User: The target is the transcriptional regulator MraZ from the Patescibacteria group.

Target sequence: MFLGTYCPNLIGKGRIALPKKIREQLVSNKIVLTVGFEKCIFGFDEKDWEEIVKPELSRPFFSDAEGRDLRRKMCMEAMVIKLGAQGRIVIPEAMMEYAGIKDKLTLIGAGDHFEIWENSRWVEYKKKIEKENI

Starting binder: SEEYFLEAVNDPEKAFFLSISLRLRARRGGRRIKRLLRRYDRALERGDKRRAARVAYRMVRSV

In silico complex, binder last:
Amino acid sequence: MFLGTYCPNLIGKGRIALPKKIREQLVSNKIVLTVGFEKCIFGFDEKDWEEIVKPELSRPFFSDAEGRDLRRKMCMEAMVIKLGAQGRIVIPEAMMEYAGIKDKLTLIGAGDHFEIWENSRWVEYKKKIEKENI
Amino acid sequence: SEEYFLEAVNDPEKAFFLSISLRLRARRGGRRIKRLLRRYDRALERGDKRRAARVAYRMVRSV
């Protein structure tokens, strides 16, 4: 289960070290990154992607026009990323641009996946969800 | 809450992630959770979004 909020440093162009608490929850040495619905980046353990996410995208519920559009978006942008030393990953530049990430990012555990956000977008989104829970 | 799940099943993007969460939970769970997942899927196939939301809420609260 992916938990917590982290602000890892960008070490280079798109390079971060996955937080230890996130890395410890991975079963494989690979992750899948794809575009998120709130202009963020979603991250999955590769095993969960292969066993749960991909089959779900093929279910009859997602076979109508709306479901096919969702499948295209998720699959078209998905990339398998190998973990390097100490959990280092390279975030593809296209995903960095999609998420609007230039120099500060926030990585969150979202239970069954993790998410990578531009820092100010995360602050705004968190304010929104706290307001809705009042 | 059940209202949160009802909102989720009515939004294709939220429904997608809810389904992923429920399937991961069922993979770790016993026969009861797996049976609830089948009921969730059947409710969605019938268009019964309120029933799907109640089943999803039960699955999340079930431990």

Advisor: All structures and effects here come from comparing computed predictions, not from measurements.

User: Binder F16 touches target F37, V53, E56, L57, F62, L70 and M74; binder F17 touches target F37, F42, F44 and H113; binder R27 salt-bridges target D48 and E51. Would F16Y, F17M and R27Y together make predicted binding better or worse?

Advisor: Worse, so the starting binder remains the template, the design each variant builds on. No reliable pose emerges, though losing two salt bridges may contribute.

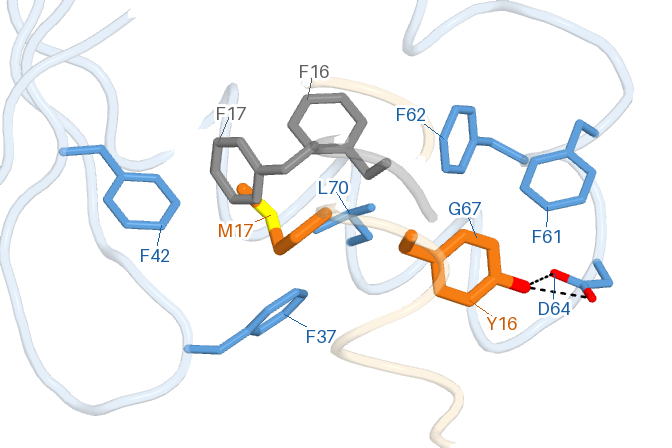
F16Y and F17M near target F37, F42 and F62, with old side chains gray, new ones orange and target residues blue. The close-ups each come from a single predicted structure, whose polar contacts are dashed; the text follows the consensus of the predictions, so the two can differ.

User: The next variant replaces the same two rings with F16E and F17L, and adds L44P where the binder grazes target R59. Is the prediction better, worse or a tie?

Advisor: Far worse, with no dependable placement. A charge facing hydrophobic target residues and a proline inside binder helix 3 are both plausible causes.

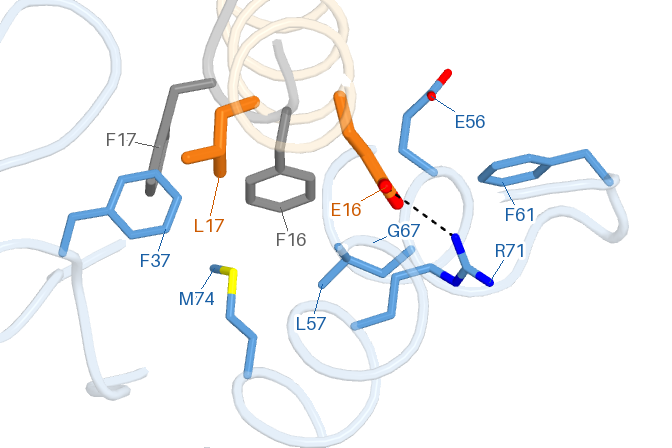
F16E and F17L near target F37, L57 and M74.

User: Binder S19 hydrogen-bonds to target E56. Is S19E predicted to bind more tightly than the template?

Advisor: No, far less tightly. The pose is uncertain, but glutamate probably repels the acidic residue that serine bonds to.

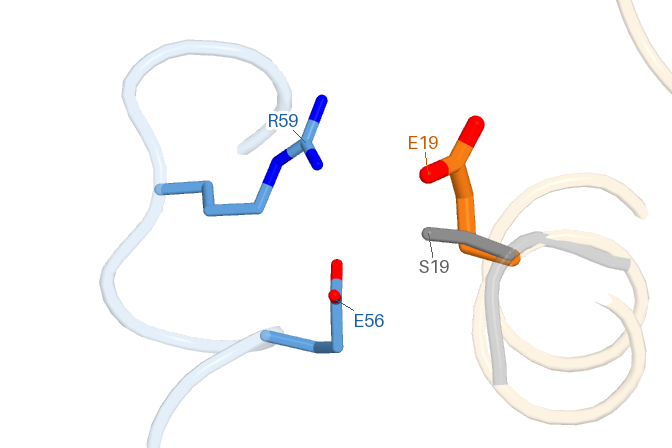
S19E beside target E56 and R59.

User: Besides that serine, binder L24 touches target I52 and D112, while binder E45 has no stable contact. Would S19N, L24M and E45M leave predicted binding unaffected?

Advisor: No, it rises sharply, and this becomes the template. Binder N19 keeps the hydrogen bond, M24 additionally reaches target D48, and M45 meets target P60. Binder F17 loses target F44, and binder S21 its bond to target D112. Methionine's flexible reach may help, but this variant alone cannot apportion credit.

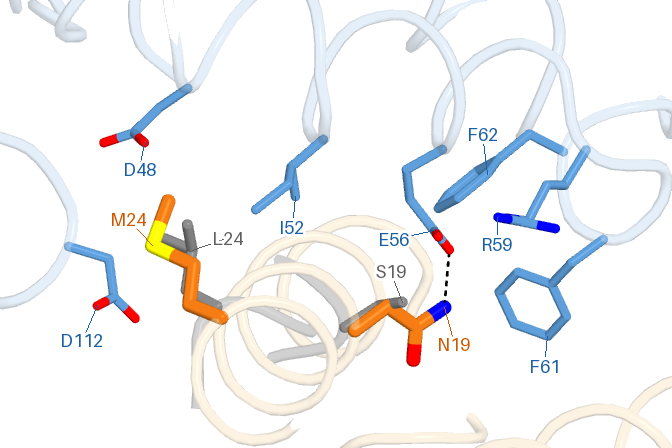
L24M and S19N near target D48, I52, E56 and D112.

User: Binder V9 grazes target F61, P12 touches target E66, N19 bonds to target E56, and R23 salt-bridges that glutamate while touching target I52 and R59. Does predicted binding go down with V9W, P12R, N19H and R23W?

Advisor: Yes, steeply, and no trustworthy pose remains. The bulkier side chains may crowd the interface, and tryptophan cannot replace the salt bridge.

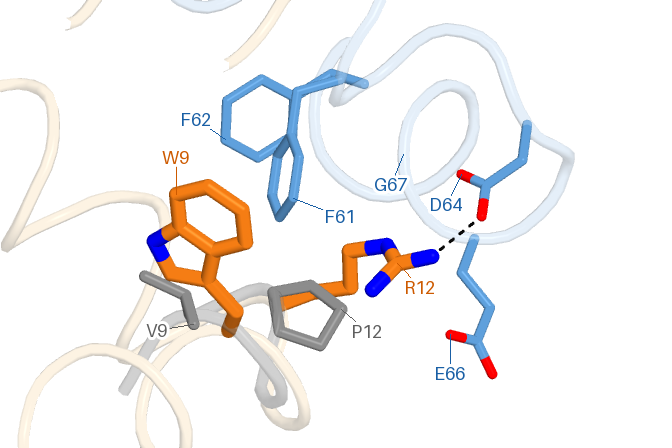
P12R and V9W near target F61, F62 and E66.

User: What is the predicted verdict on P12K with N19I, replacing the binder's contacts with target E66 and E56?

Advisor: Strongly detrimental. Binder K12 gains a salt bridge to target D64 and a bond to target F61's backbone. Binder I19 reaches target F61 and F62 but cannot hydrogen-bond to E56, and binder F16 loses target F37. Covering a carboxylate without a polar partner may outweigh the gains.

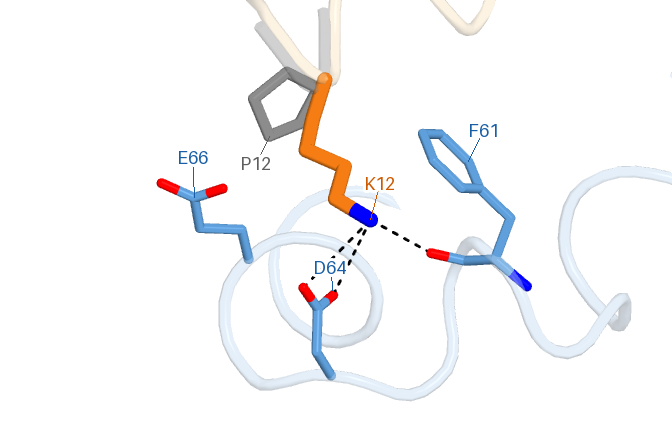
P12K beside target F61, D64 and E66.

User: Binder P12 rests on target E66, and binder I20 on target I52, V53 and E56. Would P12V with I20V make modelled binding worse or better?

Advisor: Better, and both swaps join the template. Binder V12 adds target F62 and L70, while the smaller V20 only brushes its old partners. The added hydrophobic contact is a likely reason, though neither swap is isolated.

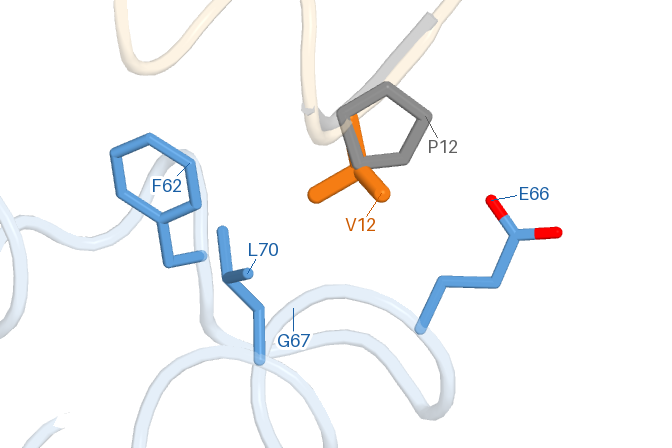
P12V among target F62, E66 and L70.

User: Binder A15 touches target F61. How does the prediction class A15L: better, worse or a tie?

Advisor: Better, so it is carried forward. Binder L15 lies against target F62, and binder M45 gains target F61. Fuller coverage of these rings seems to outweigh a lost salt bridge between binder D41 and target R59.

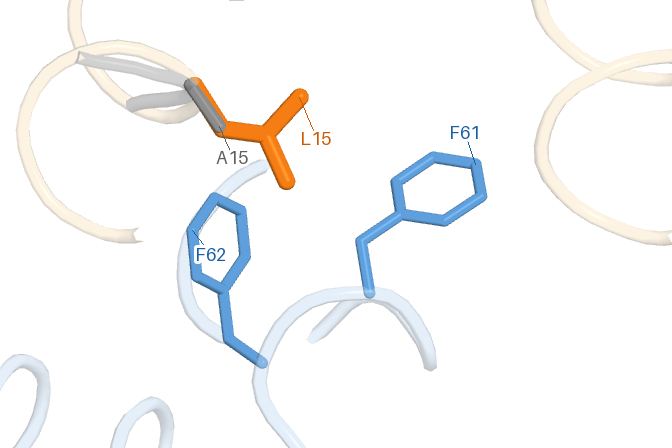
A15L beside target F61 and F62.

User: Binder V12 touches target F62, E66 and L70, N19 bonds to target E56, V20 touches target V53, and R58 has no steady partner. Are V12P, N19S, V20I and R58E together expected to tighten binding?

Advisor: No, predicted binding is far weaker. Binder S19 keeps its bond and I20 touches more, but P12 retains only target E66. Binder L15 and M45 also lose target F62 and F61, respectively, suggesting that uncovering these rings is costly.

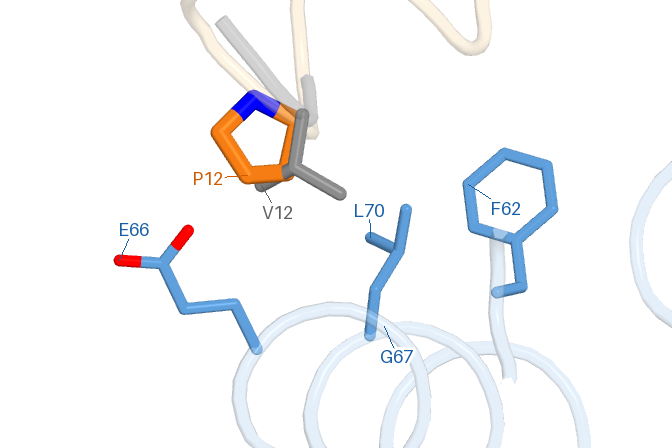
V12P among target F62, E66 and L70.

User: Binder R31 makes no lasting target contact. Is it true that R31P leaves predicted binding unaffected?

Advisor: Yes, essentially, and the template stays. Proline makes no lasting contact either, which probably explains the tolerance.

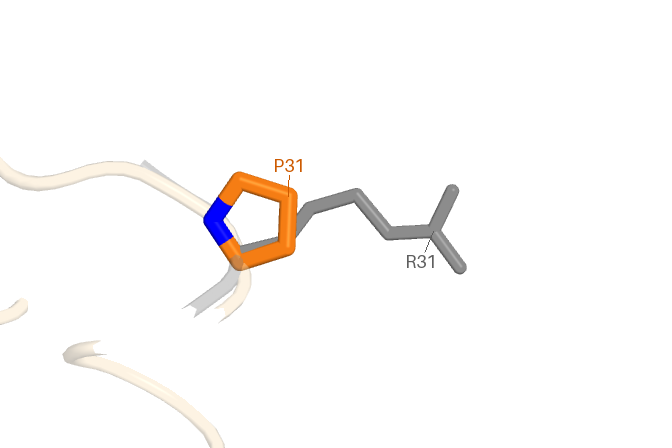
R31P, with no target residue close enough to draw.

User: Binder F16 sits against target F37, V53, L57, F62, L70 and M74. Does computed binding fall after F16L?

Advisor: Yes, it falls. Leucine keeps most partners and adds target E56, but loses target F37 and V53. In this template it apparently fills the hydrophobic patch less well.

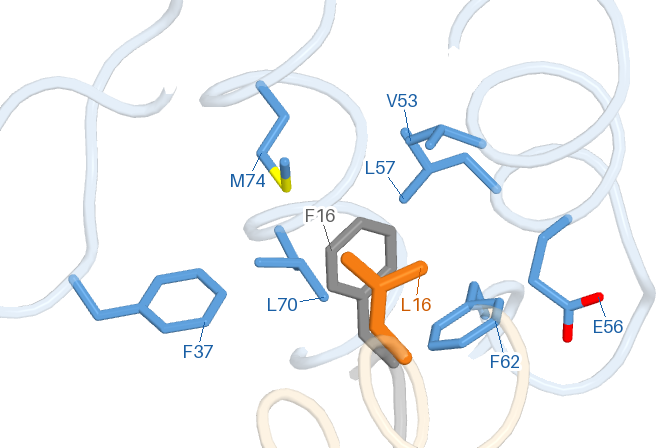
F16L among target F37, V53, L57, F62, L70 and M74.

User: Binder V12 covers target F62, E66 and L70, S21 grazes target D112, M24 touches target D48, I52 and D112, and V60 lacks a steady contact. Predicted verdict on V12P, S21A, M24R and V60A?

Advisor: Strongly detrimental. Binder R24 salt-bridges target D48 and D112, but binder R27 loses its own D48 bridge, and binder P12 gives up target F62 and L70. Competing arginines and lost packing could both matter.

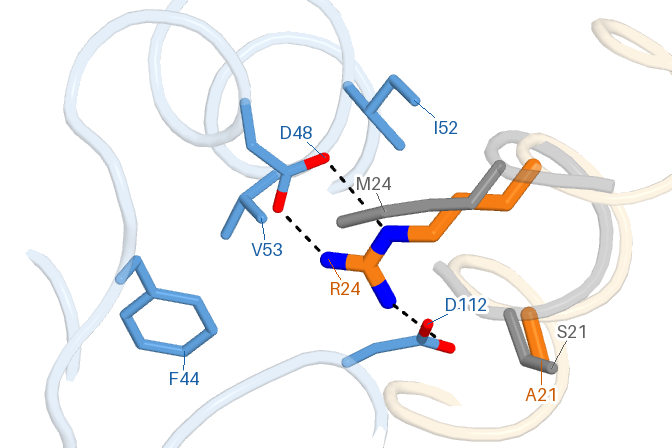
M24R and S21A near target D48, I52 and D112.

User: Would M24L alone, at that same contact with target D48, I52 and D112, make predicted binding better or worse?

Advisor: Far worse. Leucine no longer reaches target D48, and binder R27 comes off target I52. Methionine's longer, unbranched chain seems to fit here, suggesting that L24M contributes to the earlier gain.

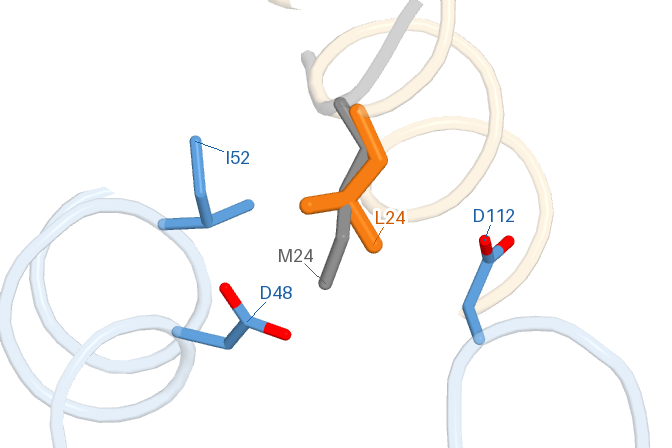
M24L beside target D48, I52 and D112.

User: Binder K14 has no stable target partner, while binder F16 fills the hydrophobic patch. Is K14D with F16L predicted to be better, worse or tied?

Advisor: Worse. Binder D14 finds no partner, and L16 again loses target F37 and V53, so the leucine is probably enough to explain it.

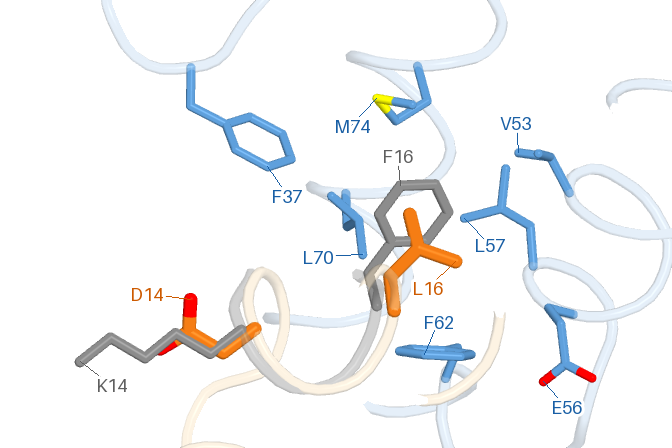
F16L and K14D, with target F37, V53, L57 and F62.

User: Binder N19 hydrogen-bonds to target E56. Does N19R bind more tightly in the prediction?

Advisor: No, far less tightly. Arginine salt-bridges target E56 and touches target F61 and F62, but sits near the positive target R59, which binder R23 stops touching. Repulsion and crowding are likely costs.

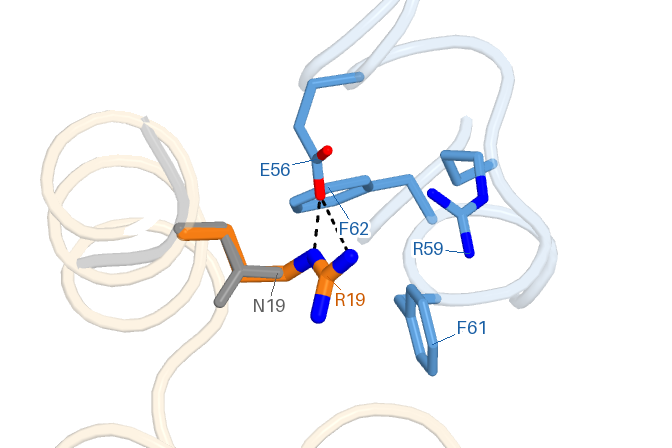
N19R among target E56, R59, F61 and F62.

User: Binder E13 touches target F37 near target E38, L15 touches target F62, V20 target V53, and M24 target D48, I52 and D112. Would E13R, L15A, V20I and M24R leave expected binding unchanged?

Advisor: No, it drops. Binder R13 keeps target F37, I20 adds target I52 and D112, and R24 bridges both target aspartates. However, binder A15 trades target F62 for F61, which binder M45 loses. The new salt bridges apparently cannot make up for reduced hydrophobic packing.

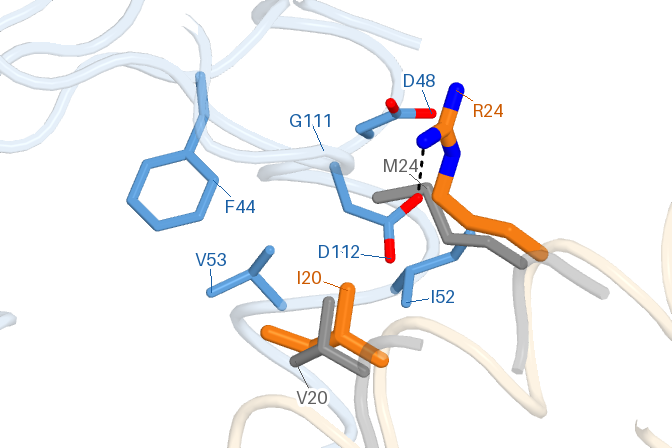
M24R and V20I near target D48, I52, V53 and D112.

User: Binder F16 occupies the hydrophobic patch, and F17 touches target F37, F42 and H113; binder R31 and V63 have no steady contacts. Does predicted binding decline with F16L, F17M, R31P and V63S?

Advisor: No, it goes up, and all four enter the template. Binder L16 again loses target F37 and V53, while M17 keeps target F37 and H113 but not F42. Binder E13 no longer sits near target E38, but that also happens with K14D plus F16L, so the contacts do not explain the gain. Since F16L alone hurts and R31P alone is neutral, the neighboring L16 and M17 may fit better as a pair, though no variant isolates this.

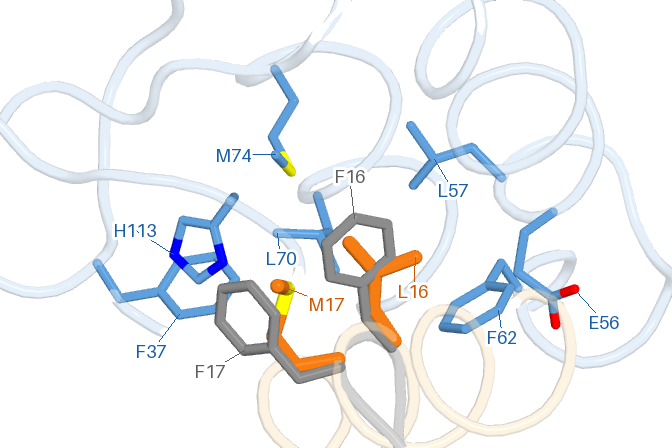
F16L and F17M near target F37, L57, F62 and H113.

User: Which design is best overall, and what does this target want?

Advisor: The current template, predicted to bind far better than the start: SEEYFLEAVNDVEKLLMLNVSLRMRARRGGPRIKRLLRRYDRALMRGDKRRAARVAYRMVRSS

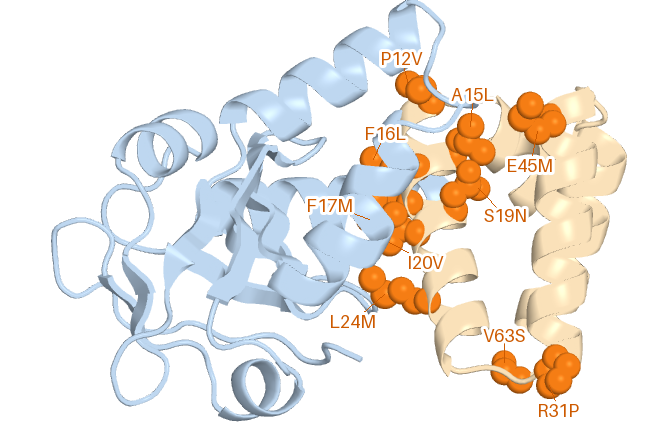
The whole final complex, with the target pale blue, the binder pale orange and side chains that differ from the start as orange spheres.

The predictions favor an interface carried by binder helix 2. Hydrophobic V12, L15 and L16 gather around target F62, with L16 extending to target L57, L70 and M74. Binder M17 covers target F37 and H113, V20 meets target I52 and V53, and M45 from helix 3 covers target P60 and F61. Leucine at binder position 16 is favored only alongside F17M, R31P and V63S; otherwise phenylalanine does better.

They also favor a small, neutral hydrogen-bond donor at binder position 19 for target E56, methionine at 24 for target D48, I52 and D112, and keeping binder R23 and R27 paired with target E56, D48 and E51. They disfavor charged or bulky residues at 19 and leucine at 24. On the weaker evidence of combined swaps, they also disfavor proline or positive charge at 12, glutamate at 16 and arginine at 24.